Designing a nanobody against a cytoplasmic protein from Neobacillus

The nanobody covers a surface built mostly of strands and their adjoining loops, where acidic side chains lie among glycines and a few leucines. This surface belongs to a cytoplasmic protein from Neobacillus, of which the sequence here may be one domain. Every structure and effect on binding below is computed, so each is a presumably sensible guess from a model and none is a measurement.

Target sequence: MKKLEISGHAAIGGRVKAEEVRVKGILKVAKDCETEIFKAESQFIIGGLLNAEHIEIQIYGECTAKEIGCQTIKVKYESFHSSGGFEIKGLLTAETINIVLRFGSSKAEEIGGGKITVKRKKNSLFPFGKETGSLQTKVIEGDDIYLENTTADIVRGNKIKIGPGCIIGTVEYRTDFQQDPDSTVKTVSGTK

Starting nanobody: QVQLQESGGGLVQAGGSLRLSCAASGRTSSINAMGWYRQAPGKERELVATIARNGFRRYADSVRGRFTIARDNAKNTVYLQMNSLNPEDTAVYYCNANEGLSWFSRGDGYWGQGTQVTVSS

Co-folded model of the target and the binder:
């Protein structure tokens, strides 16, 4: 299959294998989704693995997968819907992970990548400093890691910068560690 | 704990192929990444390839396009297909299994005893 484009509602009971998947409506896949390019501008539920080279997600409502594996993933939020977000039941792995948090909460059990960037975008529509979005995970492991508004038990990496709004149990770094004063890290250790 | 058993090494002429296998046993439910590292005499151990539980693969630049890693989660076994071998591939190849994703070569996780691969010209 060259291209699968969803503008309405589609439910696929089996696997999806395509060169490109584009979701502008609601896509449910009961099993795995394998593609080169996955672009979603709305909702999807993938019951198994989402495996692609390049993933772009613009969150509007619920986006879930059991696990995600790719070369690059970019996530942003364009909705004022506070209950929207992504949920990955297990692993998110990629060489490059770029997440821009805006509203709602998002989850993954474990995140691994070469370069991991999680930034917050302040919402100017809430003049009293309302929350801009959050990420919750147990473990983050990578080469270069920058986090904002992230709660994690463990962050391991080579170069780690903890930005504002983070609550981290343990940081284990190899060469470089920096922490913003508007964050909490309980334990920090350098490694061999 | 986890035990790893490698097999499939040996002597091969340049341009040839070998397939390595590594079976994990014991408490394997916590394993995220499995993979292969190699160490040539006088050199540090280096990453060859890893594969995560979800099938995501990472290769060293020196082997990309020539080596293929695969994993059978039901058998807790990882395979390394090595094609177009050259003398620079000569090393002891070690299987590794890790609860993390093995992005750092820090001695974390479980290691096999190693299997010798020798590529003659």
């Amino acid at each position: 299959m060259k291209k699968l484009e969803i503008s309405g509602h589609a439910a696929i009971g089996g696997r999806v294998k395509a060169e490109e998947v584009r979701v502008k409506g609601i896509l449910k896949v009961a099993k795995d989704c394998e593609t080169e390019i996955f672009k979603a501008e709305s909702q999807f539920i993938i019951g198994g693995l989402l495996n692609a080279e390049h993933i772009e997600i613009q969150i509007y409502g619920e986006c879930t997968a059991k696990e995600i594996g790719c070369q690059t993933i970019k996530v942003k939020y364009e909705s004022f819907h506070s209950s929207g977000g992504f949920e990955i039941k297990g692993l998110l792995t990629a060489e490059t992970i770029n997440i821009v948090l805006r509203f709602g909460s998002s989850k993954a059990e474990e995140i691994g990548g070469g370069k991991i960037t999680v930034k917050r975008k302040k919402n100017s529509l809430f003049p009293f400093g309302k929350e801009t979005g959050s990420l919750q995970t147990k473990v983050i492991e990578g080469d270069d890691i920058y986090l904002e508004n992230t709660t994690a038990d463990i962050v391991r990496g080579n170069k780690i910068k903890i930005g504002p709004g983070c609550i981290i149990g343990t940081v284990e770094y190899r060469t470089d560690f920096q922490q913003d004063p508007d964050s909490t890290v309980k334990t920090v250790s350098g490694t061999k | 704990q986890v035990q790893l058993q490698e097999s499939g090494g040996g002597l091969v002429q340049a341009g040839g192929s070998l397939r390595l296998s590594c079976a994990a046993s014991g408490r394997t439910s916590s394993i995220n990444a499995m993979g292969w590292y190699r160490q040539a005499p006088g050199k540090e151990r280096e990453l060859v390839a890893t594969i995560a539980r979800n099938g995501f693969r990472r290769y060293a630049d020196s082997v990309r396009g020539r080596f293929t890693i695969a994993r059978d989660n039901a058998k807790n076994t990882v395979y390394l297909q090595m094609n177009s071998l050259n003398p620079e591939d000569t090393a002891v190849y070690y299987c590794n299994a890790n609860e993390g994703l093995s992005w750092f070569s820090r001695g974390d996780g479980y290691w096999g005893q190693g299997t010798q691969v020798t590529v003659s010209s």

Numbering runs sequentially along each chain, without an antibody scheme. Each round makes replacements in the best nanobody so far, the incumbent, which at first is the starting design.

Round 1 makes F104Y in CDR3, where the phenylalanine rests on target E141, G142, G157 and N158. The replacement is predicted to be tolerated, with no clear gain, so the incumbent stays. The tyrosine lies against target D143, and a backbone hydrogen bond forms with target R174. The new contacts may simply offset the old.

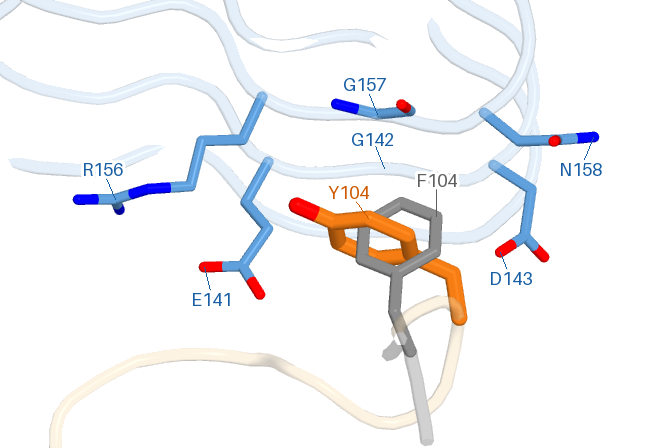
F104Y near target E141, D143 and N158, with the old side chain gray, the new one orange and target residues blue. These views use one predicted model apiece and draw its polar contacts as dashes; the discussion ignores those that don't recur across predictions.

Round 2 tries F56N in CDR2, replacing a ring that covers target C70, T93, A94 and E95. This is expected to reduce affinity and is dropped. The variant has no reliable placement on the target, but a small polar amide probably cannot supply the ring's broad packing.

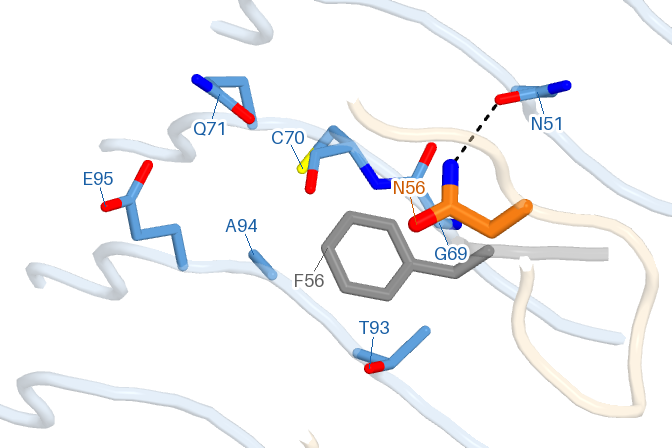
F56N beside target C70, T93, A94 and E95.

Round 3 combines N32L in CDR1 with G100Y, W103N and F104L in CDR3. Binder N32 grazes target L91 and E110, and binder G100 grazes target E141. The tryptophan lies over target E95 and G112 to G114, and the phenylalanine over the patch around target G142. The set is predicted to be damaging and is discarded. No dependable complex emerges. Losing aromatic rings that can lie close against glycine backbone is a plausible cause, though no replacement is isolated.

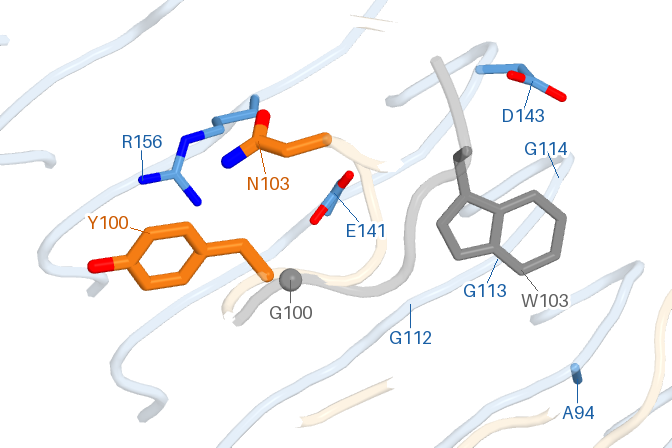
W103N and G100Y, overlaid on the incumbent's pose, near target G112 to G114 and E141.

Round 4 brings R53D and N54V in CDR2 together with L101K and F104R in CDR3. Binder R53 brushes target E67, while binder N54 contacts target L49 and E67 and hydrogen bonds to target T93 and the I68 backbone. The leucine sits on target T93 and G112, with a backbone hydrogen bond to target E141, which the phenylalanine also touches. The combination is expected to reduce affinity sharply and is not kept. Its binding geometry is uncertain, and the cost may come from removing polar anchoring and hydrophobic packing at once.

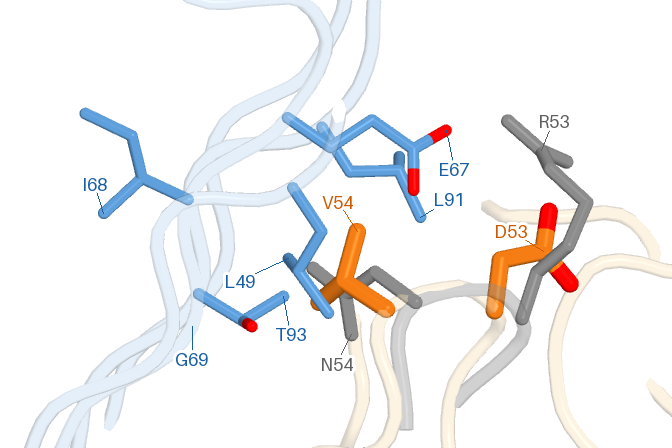
N54V and R53D, overlaid on the incumbent's pose, near target E67, I68 and T93.

Round 5 makes R106W in CDR3, where the arginine sits near the similarly charged target R156. The change is predicted to be tolerated but about neutral, leaving the incumbent in place. The tryptophan finds no lasting contact. Binder R53 gains a salt bridge to target E110 while binder R58 loses one to target D143, so any relief of repulsion may be absorbed by such trades.

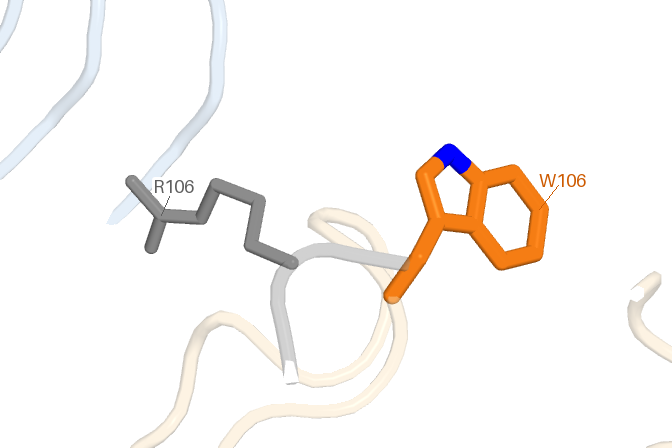
R106W, with the old binder overlaid on the new pose and no target residue near enough to draw.

Round 6 tests N54Y alone, replacing the amide that bonds to target I68 and T93. The prediction is that this is damaging, and asparagine stays. The variant cannot be placed with confidence. A bulky ring is unlikely to reproduce the short amide's hydrogen bonds.

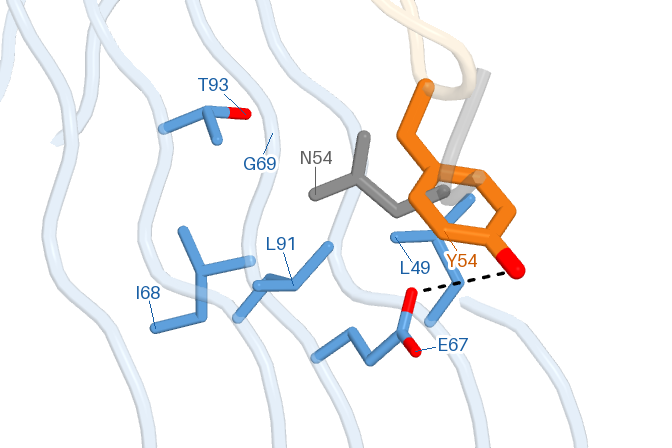
N54Y among target L49, E67, I68 and T93.

Round 7 joins N32K in CDR1 to S102D, F104Y and R106P in CDR3. Beforehand, the asparagine skims target L91 and E110, the serine skims target E141, the phenylalanine covers the patch around target G142, and the arginine neighbours target R156. Together these are expected to enhance affinity, and the variant becomes the incumbent.

Binder K32 now lies along target L91 and forms a salt bridge with E110. Binder Y104 leans on target R156 and has a backbone hydrogen bond to R174, while binder D102 and P106 make no steady contact. Lysine plausibly suits a leucine beside a glutamate because it has a hydrocarbon stem and a positive tip, but the credit belongs to the whole set.

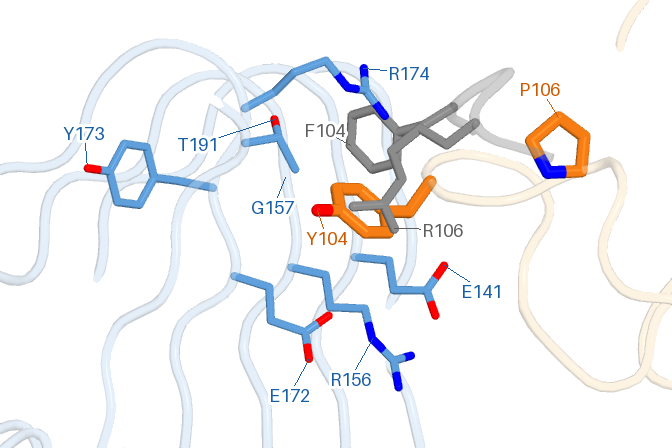
F104Y and R106P with target E141, R156 and R174.

Round 8 introduces G55Y in CDR2, at a glycine that only just reaches target N51. It is predicted to be advantageous and is carried forward. The tyrosine settles against target L49, and binder R58 gains a salt bridge to target E95, although CDR3 gives up some packing. Covering a leucine with an aromatic ring is the likely benefit.

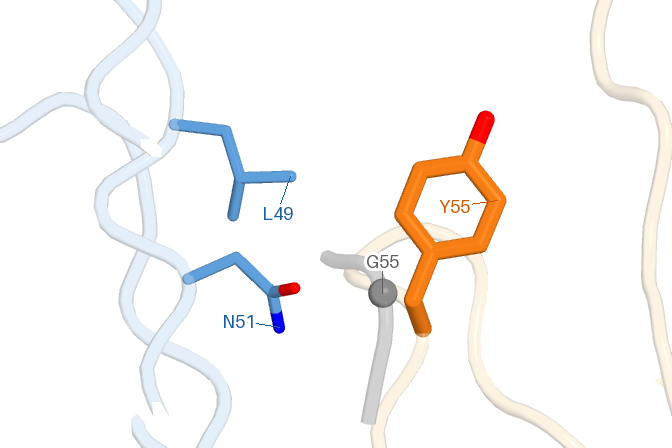
G55Y beside target L49 and N51.

Round 9 applies F56A, G100R, L101H and Y104N. In the incumbent, the phenylalanine covers target T93 to E95 and G113, the glycine and leucine meet target E110, and the tyrosine touches target D143 and R174. The set is expected to reduce affinity and is rejected. The nanobody shifts, and its R100 pairs with target E141 but also approaches the positive target R156. Binder A56, H101 and N104 all find contacts, which perhaps fail to repay the loss of the larger hydrophobic surfaces.

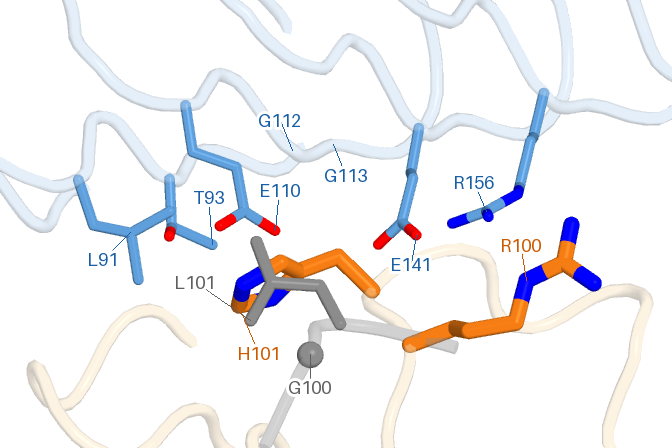
L101H and G100R near target L91, G112, E141 and R156.

Round 10 makes L101E, at a leucine resting against target E110. This is predicted to be severely damaging, so leucine remains. No trustworthy pose results, but repulsion is a natural explanation when a carboxylate is put beside a target glutamate.

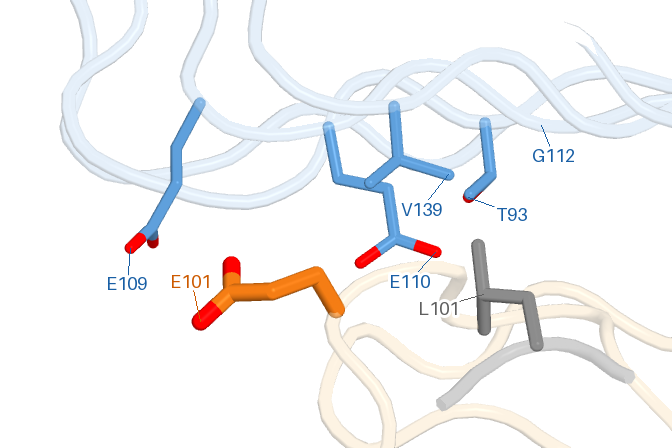
L101E, overlaid on the incumbent's pose, near target T93, E109 and E110.

Round 11 groups K32S, F56Y, L101Q and Y104R. The lysine engages target L91 and E110, the phenylalanine target T93 to E95, the leucine target E110, and the tyrosine target D143 and R174. A large reduction in affinity is expected, and the incumbent stands. With no credible complex to inspect, the lost salt bridge and the more polar contact surface are both suspects.

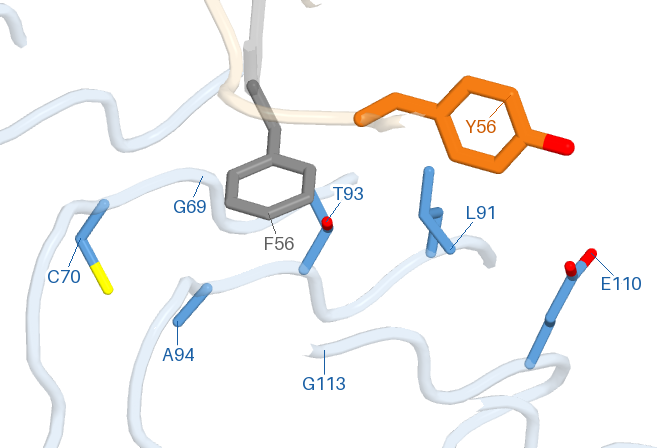
F56Y near target C70, T93, A94 and G113.

Round 12 tries N54D, at the asparagine still hydrogen bonded to target T93 and the I68 backbone. The replacement is predicted to be highly damaging and is set aside. The binding mode is unresolved. Aspartate has nearly the same shape, but its side chain cannot donate a hydrogen bond and would bring negative charge near target E67. Either could explain the result.

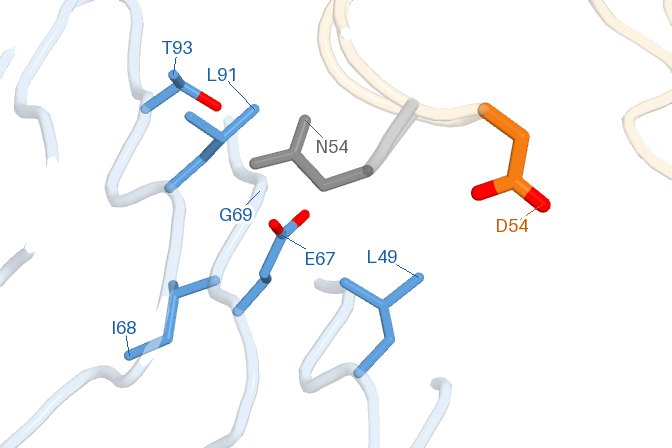
N54D, overlaid on the incumbent's pose, near target E67, I68 and T93.

Round 13 makes N54Q, at that same link to target I68 and T93. It is expected to reduce affinity greatly, and asparagine is again retained. No convincing pose appears. Glutamine keeps the amide but adds a carbon, which suggests that reach matters here as well as chemistry.

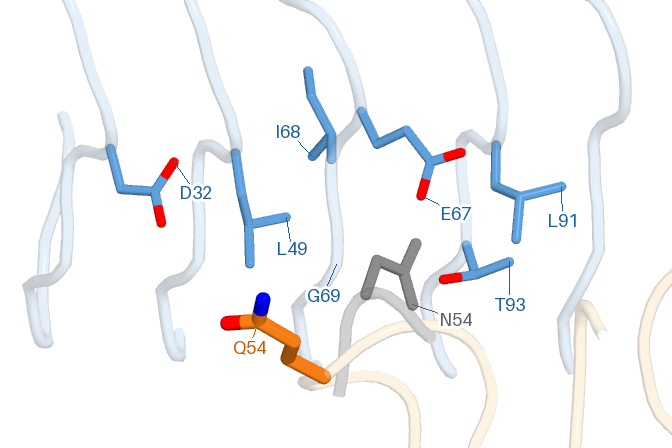
N54Q, overlaid on the incumbent's pose, near target I68, L91 and T93.

Round 14 tests D102H in CDR3. In the current incumbent, the aspartate forms a salt bridge with target R156 but also lies close to the negative target E141. Histidine is predicted to be advantageous, and this design takes over. Binder H102, W103 and Y104 each gain a backbone hydrogen bond with target E141, and binder L101 regains contact with target L91. Removing the acid probably lets the loop settle closer, which would outweigh the lost salt bridge.

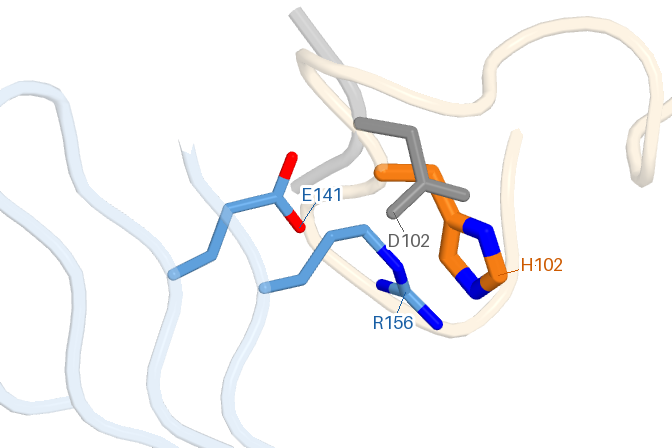
D102H with target E141 and R156.

Round 15 combines K32I with N98K, L101F and Y104F in CDR3. Binder K32 pairs with target E109 and E110, binder N98 has no stable partner, and binder L101 contacts target L91, T93 and E110. The tyrosine hydrogen bonds to target D143 amid extensive packing. The combination is predicted to be very damaging and is not adopted. The isoleucine still touches target L91 but cannot form salt bridges, and binder F104 lacks the bond to target D143. Binder F101 reaches target G112 while binder W103 leaves target G112 and G113, possibly through crowding. Any of these could contribute.

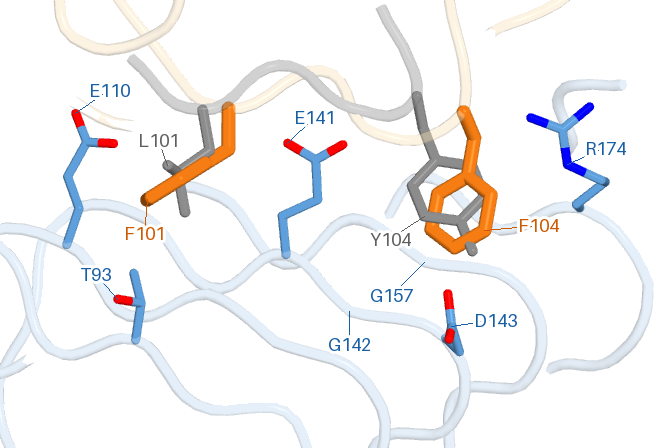
Y104F and L101F near target T93, E110, E141 and D143.

Round 16 makes Y104W. The tyrosine nestles among target E141 to D143, R156 to N158 and R174. Tryptophan is expected to reduce affinity, so the incumbent is unchanged. The new ring touches only target E141, G157 and R174, and the position's hydrogen bonds disappear, suggesting that the larger ring fits this site less well.

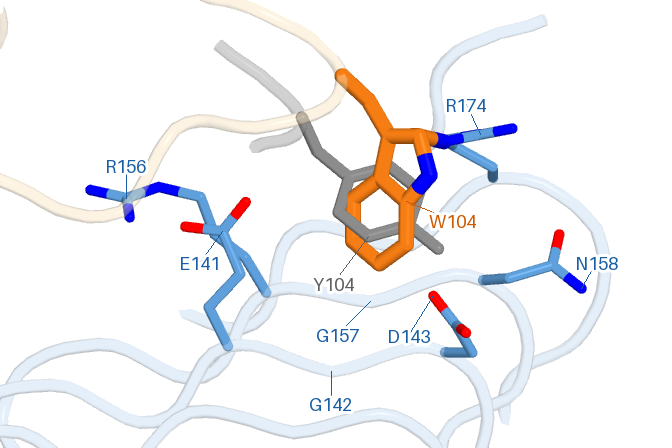
Y104W among target E141, D143, G157 and R174.

The best design overall is the one from round 14. It carries N32K, G55Y, S102H, F104Y and R106P, which together are expected to enhance affinity greatly over the start, and its modelled interface is a confident prediction.

Final nanobody: QVQLQESGGGLVQAGGSLRLSCAASGRTSSIKAMGWYRQAPGKERELVATIARNYFRRYADSVRGRFTIARDNAKNTVYLQMNSLNPEDTAVYYCNANEGLHWYSPGDGYWGQGTQVTVSS

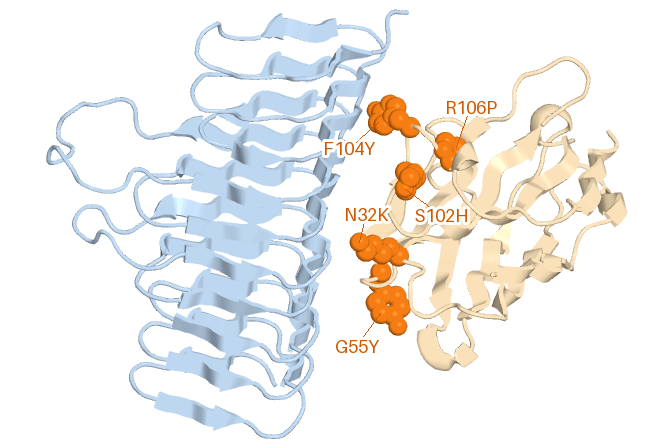
The whole final complex, with the target pale blue, the binder pale orange and side chains that differ from the start as orange spheres.

In CDR2, the predictions favor asparagine at binder position 54, bonded to target I68 and T93, with tyrosine at 55 over target L49 and phenylalanine at 56 over target T93 to E95. In CDR3 they favor leucine at 101, histidine over aspartate at 102, and tyrosine over tryptophan at 104, with the loop backbone bonded to target E141. Binder W103 on the target's glycines and binder K32 beside target E109 and E110 also appear useful, though both are varied only in combinations.

The predictions argue against acids at binder positions 54, 101 and 102, a longer or bulkier side chain at 54, and loss of the ring at 56. Adding positive charge is not sufficient in itself on this acidic surface, since the variants with lysine at 101 or arginine at 100 or 104 are all disfavored, albeit alongside other replacements. The favored binder has well-placed salt bridges around close hydrophobic packing and precisely spaced hydrogen bonds.